# Designing a minibinder for a YokE-like PH domain

How does a small helical protein get a grip on a surface made partly of strands and partly of loops? This site on a YokE-like PH domain-containing protein from Virgisporangium mixes greasy leucine, methionine and proline side chains with arginine, lysine and histidine. A binder has to cover the nonpolar parts without leaving polar groups cut off from both water and hydrogen-bonding partners.

The target sequence is: MTRGKKLFEGVSHILEDGETIQHVVDGAYEVDGRSARHGLVVATDRRLLLYALSIYGKHEVDSFSYGSIASFEQSRGLMGGSMSFATADTRATVKLIPPGSTFTRFCTWLHARIAPTPTPVQAQA

The starting binder, 65 residues long, is: NELKEAFKEFGINLSEEEYKKVEKLIKRKAKELGFSEDQLDWVVRFIARKGDENMLKSLAEYIRQ

A model of the two together, with the target as the first chain:
Amino acid sequence: MTRGKKLFEGVSHILEDGETIQHVVDGAYEVDGRSARHGLVVATDRRLLLYALSIYGKHEVDSFSYGSIASFEQSRGLMGGSMSFATADTRATVKLIPPGSTFTRFCTWLHARIAPTPTPVQAQA
Amino acid sequence: NELKEAFKEFGINLSEEEYKKVEKLIKRKAKELGFSEDQLDWVVRFIARKGDENMLKSLAEYIRQ
Repeated sequence: MTRGKKLFEGVSHILEDGETIQHVVDGAYEVDGRSARHGLVVATDRRLLLYALSIYGKHEVDSFSYGSIASFEQSRGLMGGSMSFATADTRATVKLIPPGSTFTRFCTWLHARIAPTPTPVQAQA
Repeated sequence: NELKEAFKEFGINLSEEEYKKVEKLIKRKAKELGFSEDQLDWVVRFIARKGDENMLKSLAEYIRQ
């Protein structure tokens, strides 16, 4: 059985027409005090998605436009990578991220999308 | 067992004593990261299933010092 393949296939059903996935990492994520669970952190050309299956076999999705993210922090350690981000209403933390080049590229992408830059803004709002 | 398979996938062969030390290390570090006692076995399985080569090598090196 291919690890993680079915979880990733479920993400494609949530994307909007023409929306493309840019980067994906696995992690243990917590949103607004809910218990940590395995999920995918997916950066698309439009938004950040946190996607996981619940214990009852249904998926759970948290979606954040890049413009709504007020803060972003990242770190690495013996137990892998971590990232935290917050919006006006939500705080999310992802831990145990495999710390290799995929995590580095993910963080570079996210930093560029939430940093104040002259890059044209996607019409998400 | 899943932890053993993960290390073997990357060519890291640990003794039974070393696997126990790595599992104990993972659980200790997970507590430091804020995972509750009832989550520790889940954390070990998560690392076994999703850990990359760099993470697993670092854990093995840490317990072999």

All the structures here are computed, so read every effect on binding as a prediction rather than a measurement.

In the starting model, the binder's helix 2 lies against the target's loop residues L78 and M79. Binder F35, in the following loop, joins W42 and F46 of helix 3 over the target's strands and nearby L96. The binder's next loop and helix 4 reach target P98, P99 and L78. Each variant is made from the best design so far and compared with it.

## Helix 3 and the target's strands

What happens when W42F shrinks a large aromatic side chain in the binder's helix 3? The mutation is predicted to weaken binding. Tryptophan rests against target A28, R37 and H38, while phenylalanine keeps A28 and R37 but loses H38. The single ring probably lacks the reach to span this patch, and W42 stays.

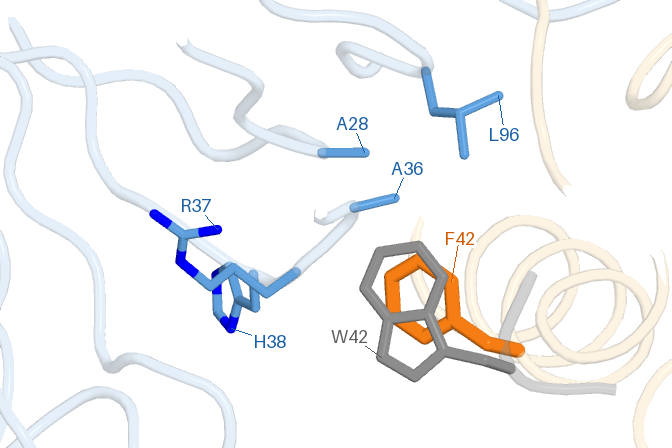
W42F beside target A28, A36, R37, H38 and L96, with the old side chain in gray, the new one in orange and the target's residues in blue. Throughout, dashed lines are the polar contacts of just the one model drawn; the discussion ignores those that don't recur across predictions.

How does the binder fare with two serines, W42S + D52S? This variant is predicted to impair binding severely. Originally, binder W42 covers the target's strands and the loop residue D52 touches target P98; afterward, the binder cannot be placed with confidence. Losing the broad tryptophan ring is a plausible cause, but the two mutations cannot be judged separately.

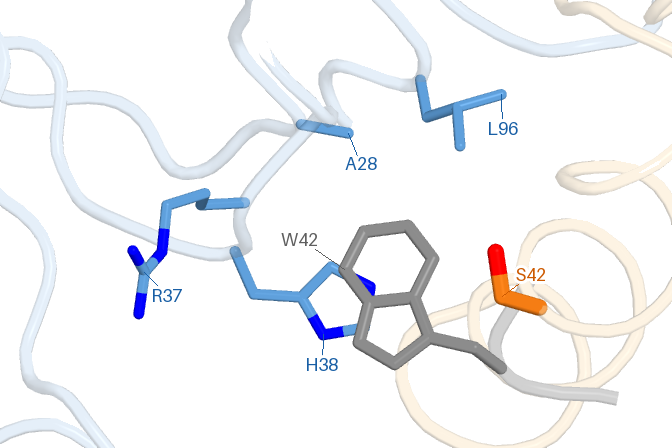
W42S with target A28, R37, H38 and L96.

What about F46Q + R49Y, farther along helix 3? Together they are predicted to weaken binding sharply. Binder F46 lies against target G27, H38 and L96, whereas R49 only grazes target R3. The variant has no reliable bound arrangement to inspect, though the starting contacts suggest that more is at stake at position 46.

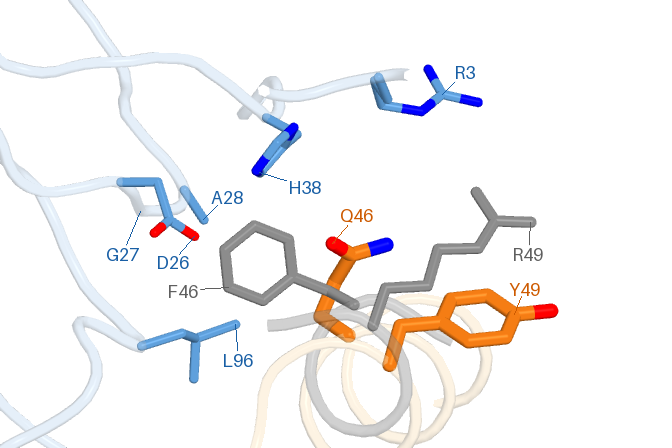
F46Q + R49Y with target R3, D26, G27, A28, H38 and L96.

What does F46Q do alone? It too is predicted to weaken binding sharply, and the binder's placement is again uncertain. Glutamine is therefore enough to do the damage without R49Y. A likely reason is that its polar amide is a poor substitute for nonpolar surface next to target H38 and L96.

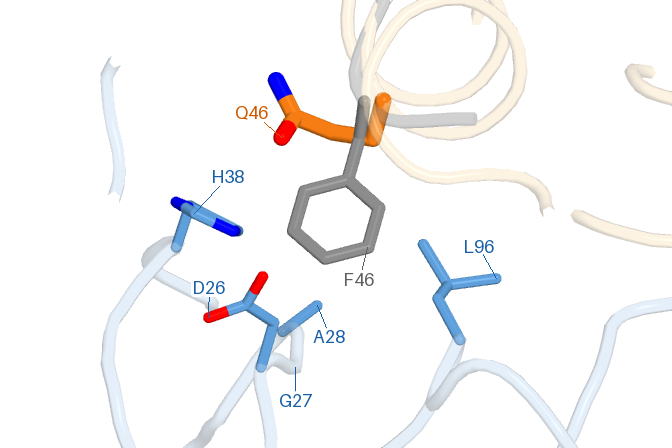
F46Q with target D26, G27, A28, H38 and L96.

## Helix 2 and the loop that follows

What comes of L33I + A48P, one mutation in helix 2 and one in helix 3? The pair is predicted to impair binding greatly. Binder L33 touches target M79 and makes a backbone hydrogen bond to target K95, while A48 has no consistent contact. No dependable pose emerges for the variant. Proline may disrupt helix 3, and isoleucine's branch near the backbone may fit poorly, but neither explanation is tested alone.

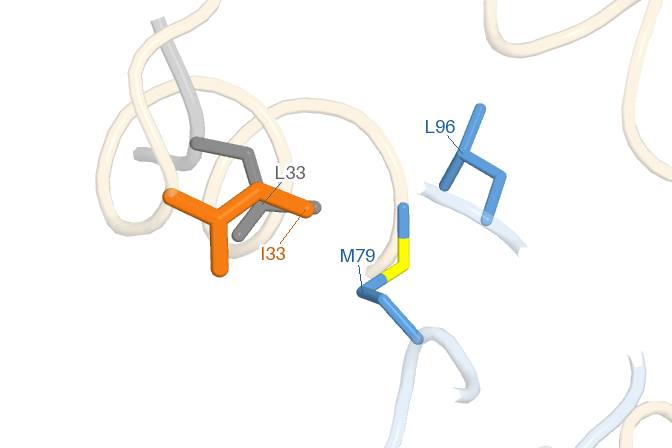
L33I with target M79 and L96.

How does the binder's loop respond to F35I? This mutation is predicted to weaken binding substantially. Phenylalanine nestles among target A28, A36, K95 and L96, and with isoleucine the model finds no convincing placement. Both side chains are hydrophobic, so the result suggests that the ring's length or flat shape matters here.

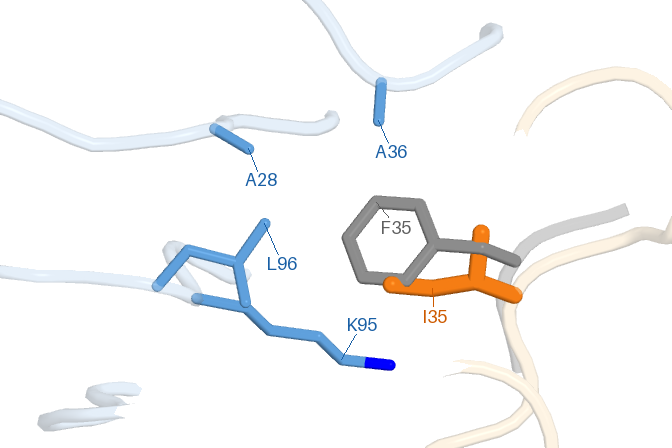
F35I with target A28, A36, K95 and L96.

What if L33A trims the helix 2 leucine to a methyl group? The change is predicted to impair binding. The backbone hydrogen bond to target K95 survives, as it needs no particular side chain, but the contact with target M79 disappears. That points to a useful role for leucine's hydrocarbon against the methionine.

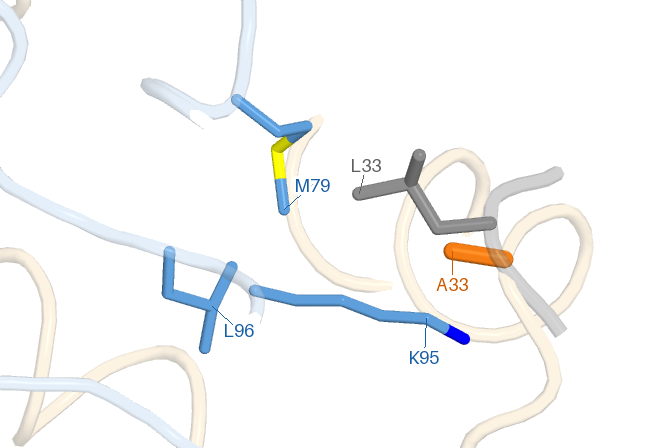
L33A with target M79, K95 and L96.

Where does K29Q + W42D lead? It is predicted to weaken binding drastically. Binder K29 originally lies along target L78 and M79, and W42 covers target A28, R37 and H38; the new contacts are too uncertain to describe. Aspartate might seem a natural partner for the target's arginine, but it gives up the ring's broad surface. That loss is a reasonable suspect, although K29Q may contribute. The starting binder remains the best design so far.

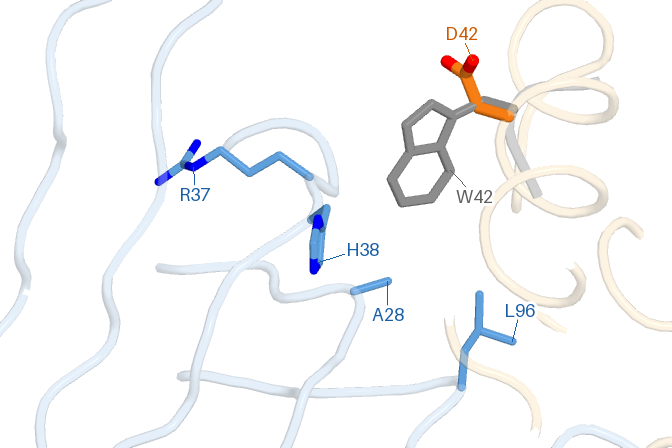
W42D, with the variant laid onto the earlier design's pose, beside target A28, R37, H38 and L96.

## Helix 4 and the loop before it

What is the effect of S58K + L59V, on neighboring positions in helix 4? This variant is predicted to impair binding heavily. Binder position 58 brushes target L78 both before and after, and valine at 59 still rests on L78 as leucine does. The contacts do not explain so large a loss. Valine's shorter reach and lower preference for helices could matter, as could the added charge.

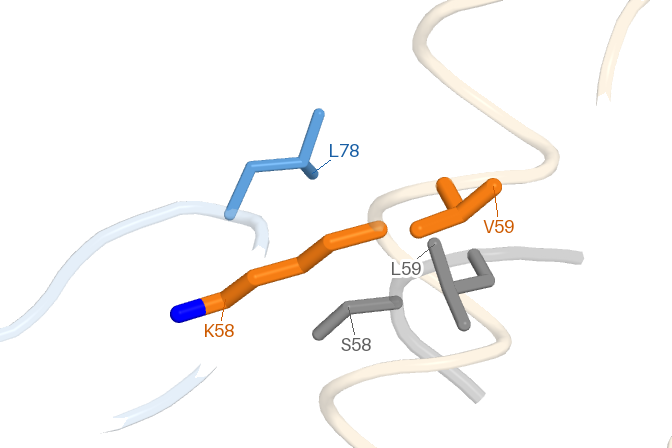
S58K + L59V with target L78.

What happens when D52N turns an acid in the binder's loop into an amide? The mutation is predicted to strengthen binding. Asparagine keeps the contact with target P98 and adds a hydrogen bond to the backbone of target P99. Proline has no backbone NH, but its carbonyl can accept a hydrogen bond, which asparagine can donate and a charged aspartate cannot. This probably explains the gain, and D52N is carried forward.

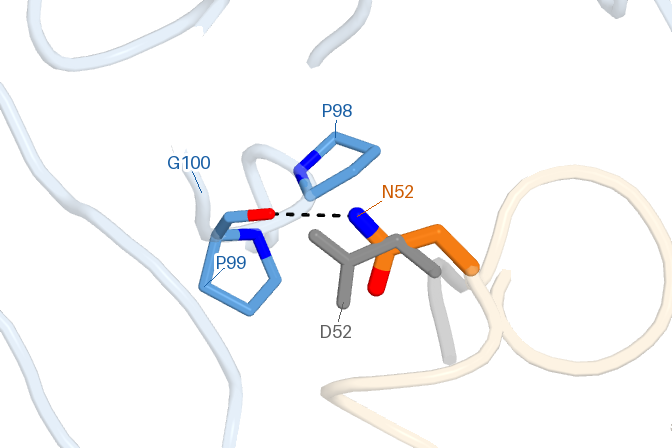
D52N with target P98, P99 and G100.

## Across the binder's helical face

Does R49I, which removes a charge from helix 3, make a difference? It is predicted to leave binding about the same. In the design carrying D52N, binder R49 makes a backbone hydrogen bond to target R3, whereas isoleucine only skims target M1. That hydrogen bond appears dispensable, but the mutation offers no advantage and is not kept.

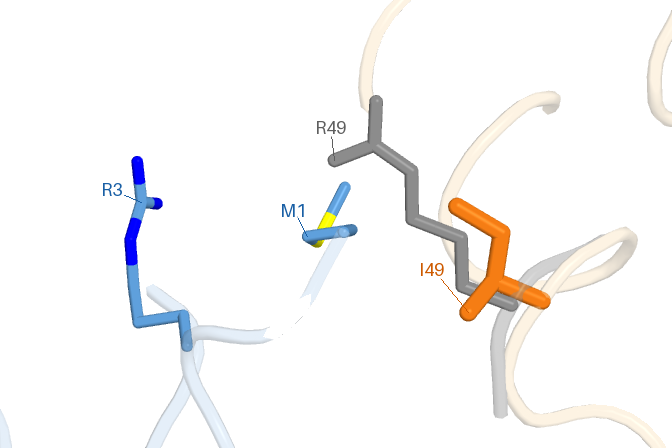
R49I with target M1 and R3.

How does I26N play out in helix 2? It is predicted to weaken binding severely. Asparagine still touches target M79, but presents a polar amide where isoleucine offers hydrocarbon. Elsewhere, binder K50 now sits near target R3, bringing two positive charges together. Either may contribute to the loss, a reminder that a contact can persist while its chemistry changes.

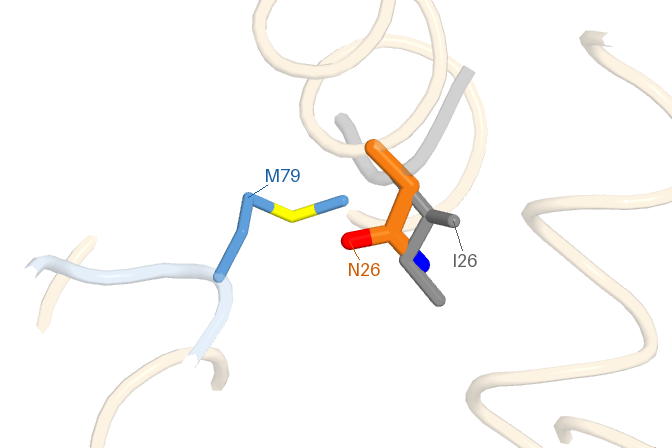
I26N with target M79.

What does adding a hydroxyl with F46Y do? Predicted binding is essentially unchanged. Tyrosine keeps the contacts with target G27, H38 and L96 and adds a hydrogen bond to the backbone of L96. The new bond may only repay the cost of taking the hydroxyl out of water. The best design so far keeps F46.

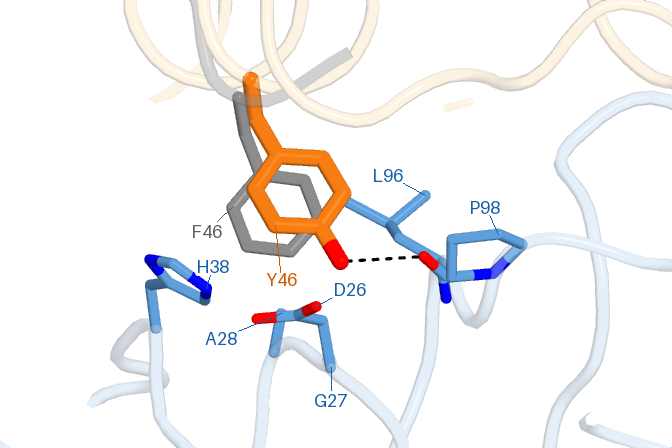
F46Y with target D26, G27, A28, H38, L96 and P98.

What follows from N54E + S58A in helix 4? The pair is predicted to improve binding. Binder E54 settles against target P99, which asparagine hardly reaches, while position 58 remains in glancing contact with target L78. Binder K50 also gains a contact with target D26. Glutamate's extra length and alanine's preference for helices are both plausible contributors, and neither is isolated. Both mutations join D52N.

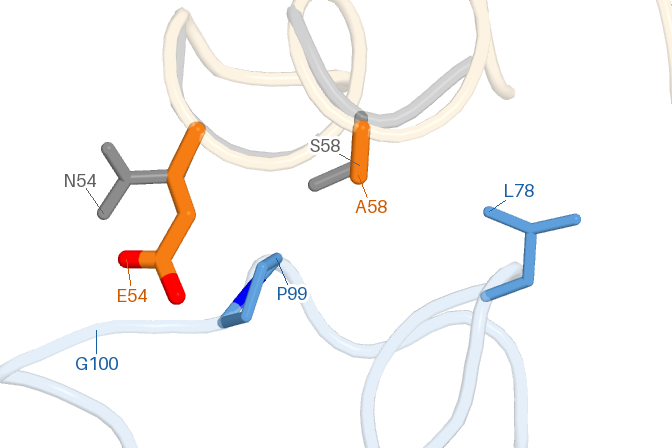
N54E + S58A with target L78, P99 and G100.

And if F46V replaces the helix 3 ring with a small branched side chain? This mutation is predicted to strengthen binding. Valine gives up target G27 but still meets target H38 and L96. Meanwhile, binder W42 gains target A36, and binder K50 loses its contacts with target R3 and D26. The smaller residue may let the helix settle differently. Taken with the glutamine and tyrosine variants, this suggests that position 46 needs nonpolar surface but not necessarily a ring. F46V is carried forward.

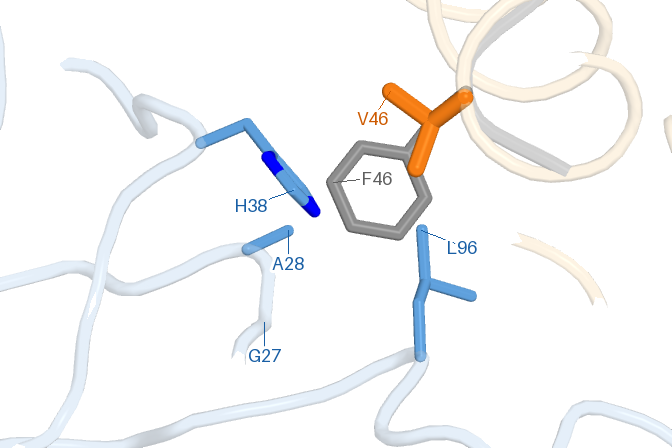
F46V with target G27, A28, H38 and L96.

## Helix 2 and the edges of the interface

Does it matter if K29R swaps one positive side chain for another? Binding is predicted to stay about level. In the best design so far, binder K29 lies against target M79, and arginine does the same. Both have a hydrocarbon stretch that can rest on methionine, which may be why they behave alike. K29 stays.

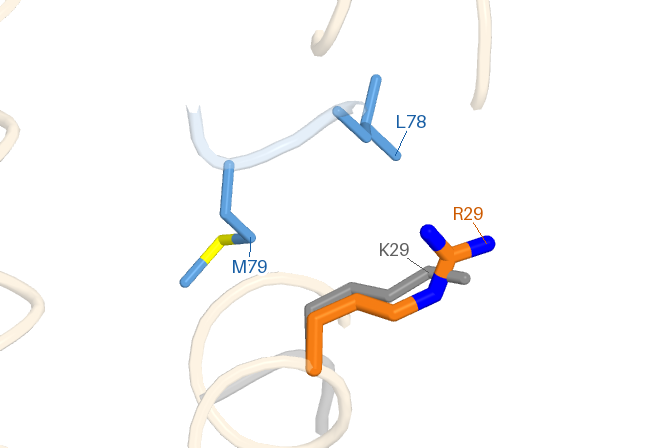
K29R with target L78 and M79.

What about V22A + K31L, also in helix 2? The pair is predicted to have little effect on binding. Neither binder position makes a lasting contact with the target before or after, which fits the neutral outcome. Neither mutation is retained.

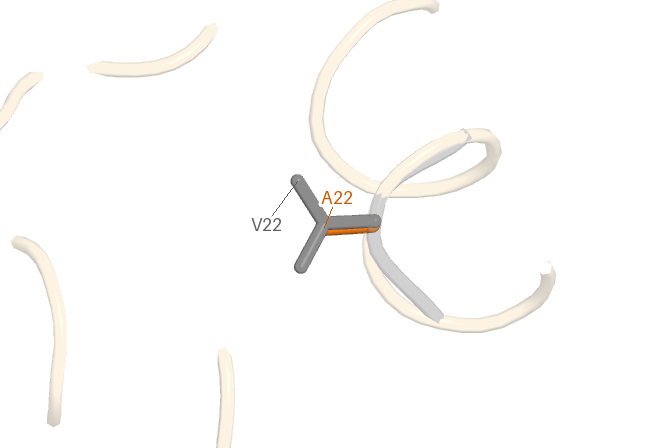
V22A, with no target residue close enough to be drawn.

How do two new negative charges, K29E + Q39E, affect the complex? They are predicted to leave binding much as it is. Binder E29 keeps target M79 and also touches target L78. In helix 3, E39 forms a hydrogen bond to the backbone of target A36, a residue that glutamine only brushes. The extra contacts bring no clear benefit, though opposing effects could be cancelling, and the pair is set aside.

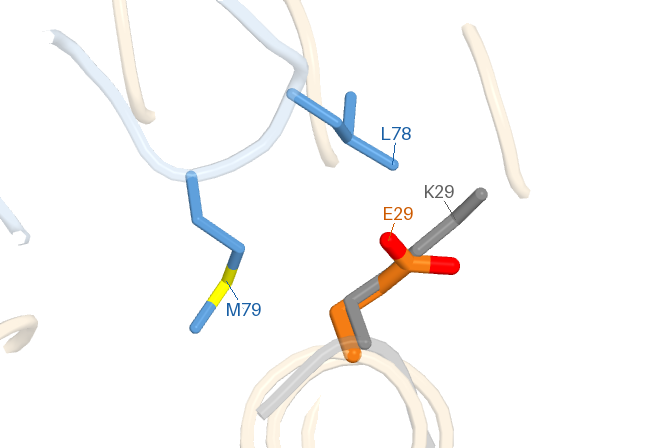
K29E with target L78 and M79.

What changes when K50Q neutralizes a lysine in helix 3? Predicted binding holds roughly steady. Lysine and glutamine both lean on target H38, suggesting that this contact does not depend on a positive charge. K50 remains.

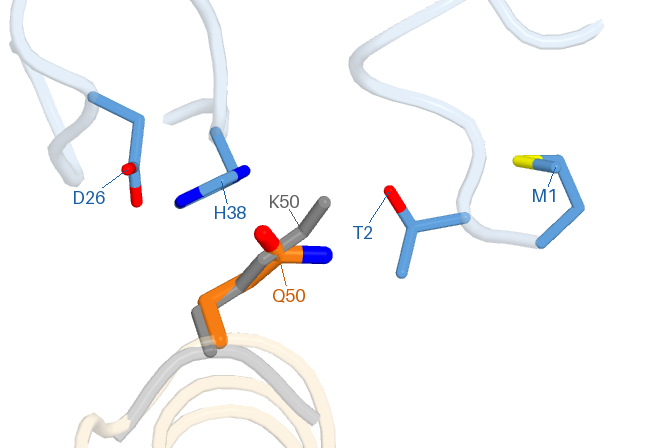
K50Q with target M1, T2, D26 and H38.

## The whole interface

The best design overall carries F46V + D52N + N54E + S58A. These mutations together are predicted to improve binding greatly over the starting binder, and the interface is modeled with confidence.

Its sequence is: NELKEAFKEFGINLSEEEYKKVEKLIKRKAKELGFSEDQLDWVVRVIARKGNEEMLKALAEYIRQ

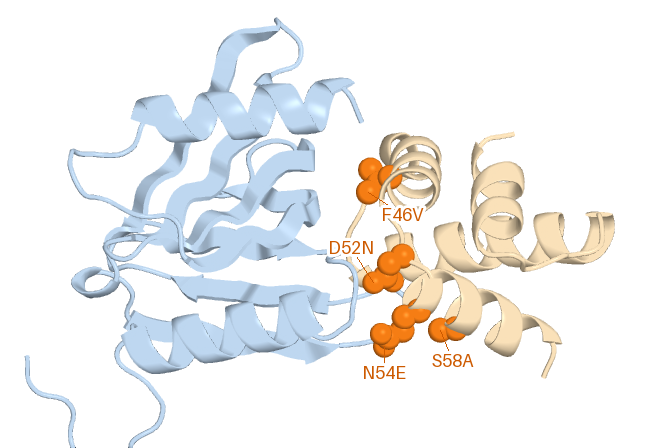
The final complex, with the target in pale blue, the binder in pale orange and the side chains that differ from the start as orange spheres.

The predictions favor a binder that covers the target's L78 and M79 with nonpolar surface. Binder I26, L33 and I47 meet the methionine, while L25, L59 and Y62 meet the leucine. Single mutations support a hydrophobic residue at 26 and more than a methyl group at 33; the other roles rest mainly on modeled contacts.

Over the target's strands and L96, each binder position has its own preference: phenylalanine over isoleucine at 35, tryptophan over phenylalanine at 42, and compact valine over phenylalanine at 46. Beside target P98 and P99, the predictions favor a hydrogen bond donor, asparagine, at binder position 52, along with E54 and A58 as a pair.

Binder positions 29, 49 and 50 appear more forgiving, and an extra hydrogen bond does not always improve predicted binding. The models argue against polar amides at 26 or 46 and against shrinking the side chains at 33, 35 or 42. They also disfavor S58K + L59V and the variant with proline in helix 3, though in those cases the blame cannot be assigned to a single mutation.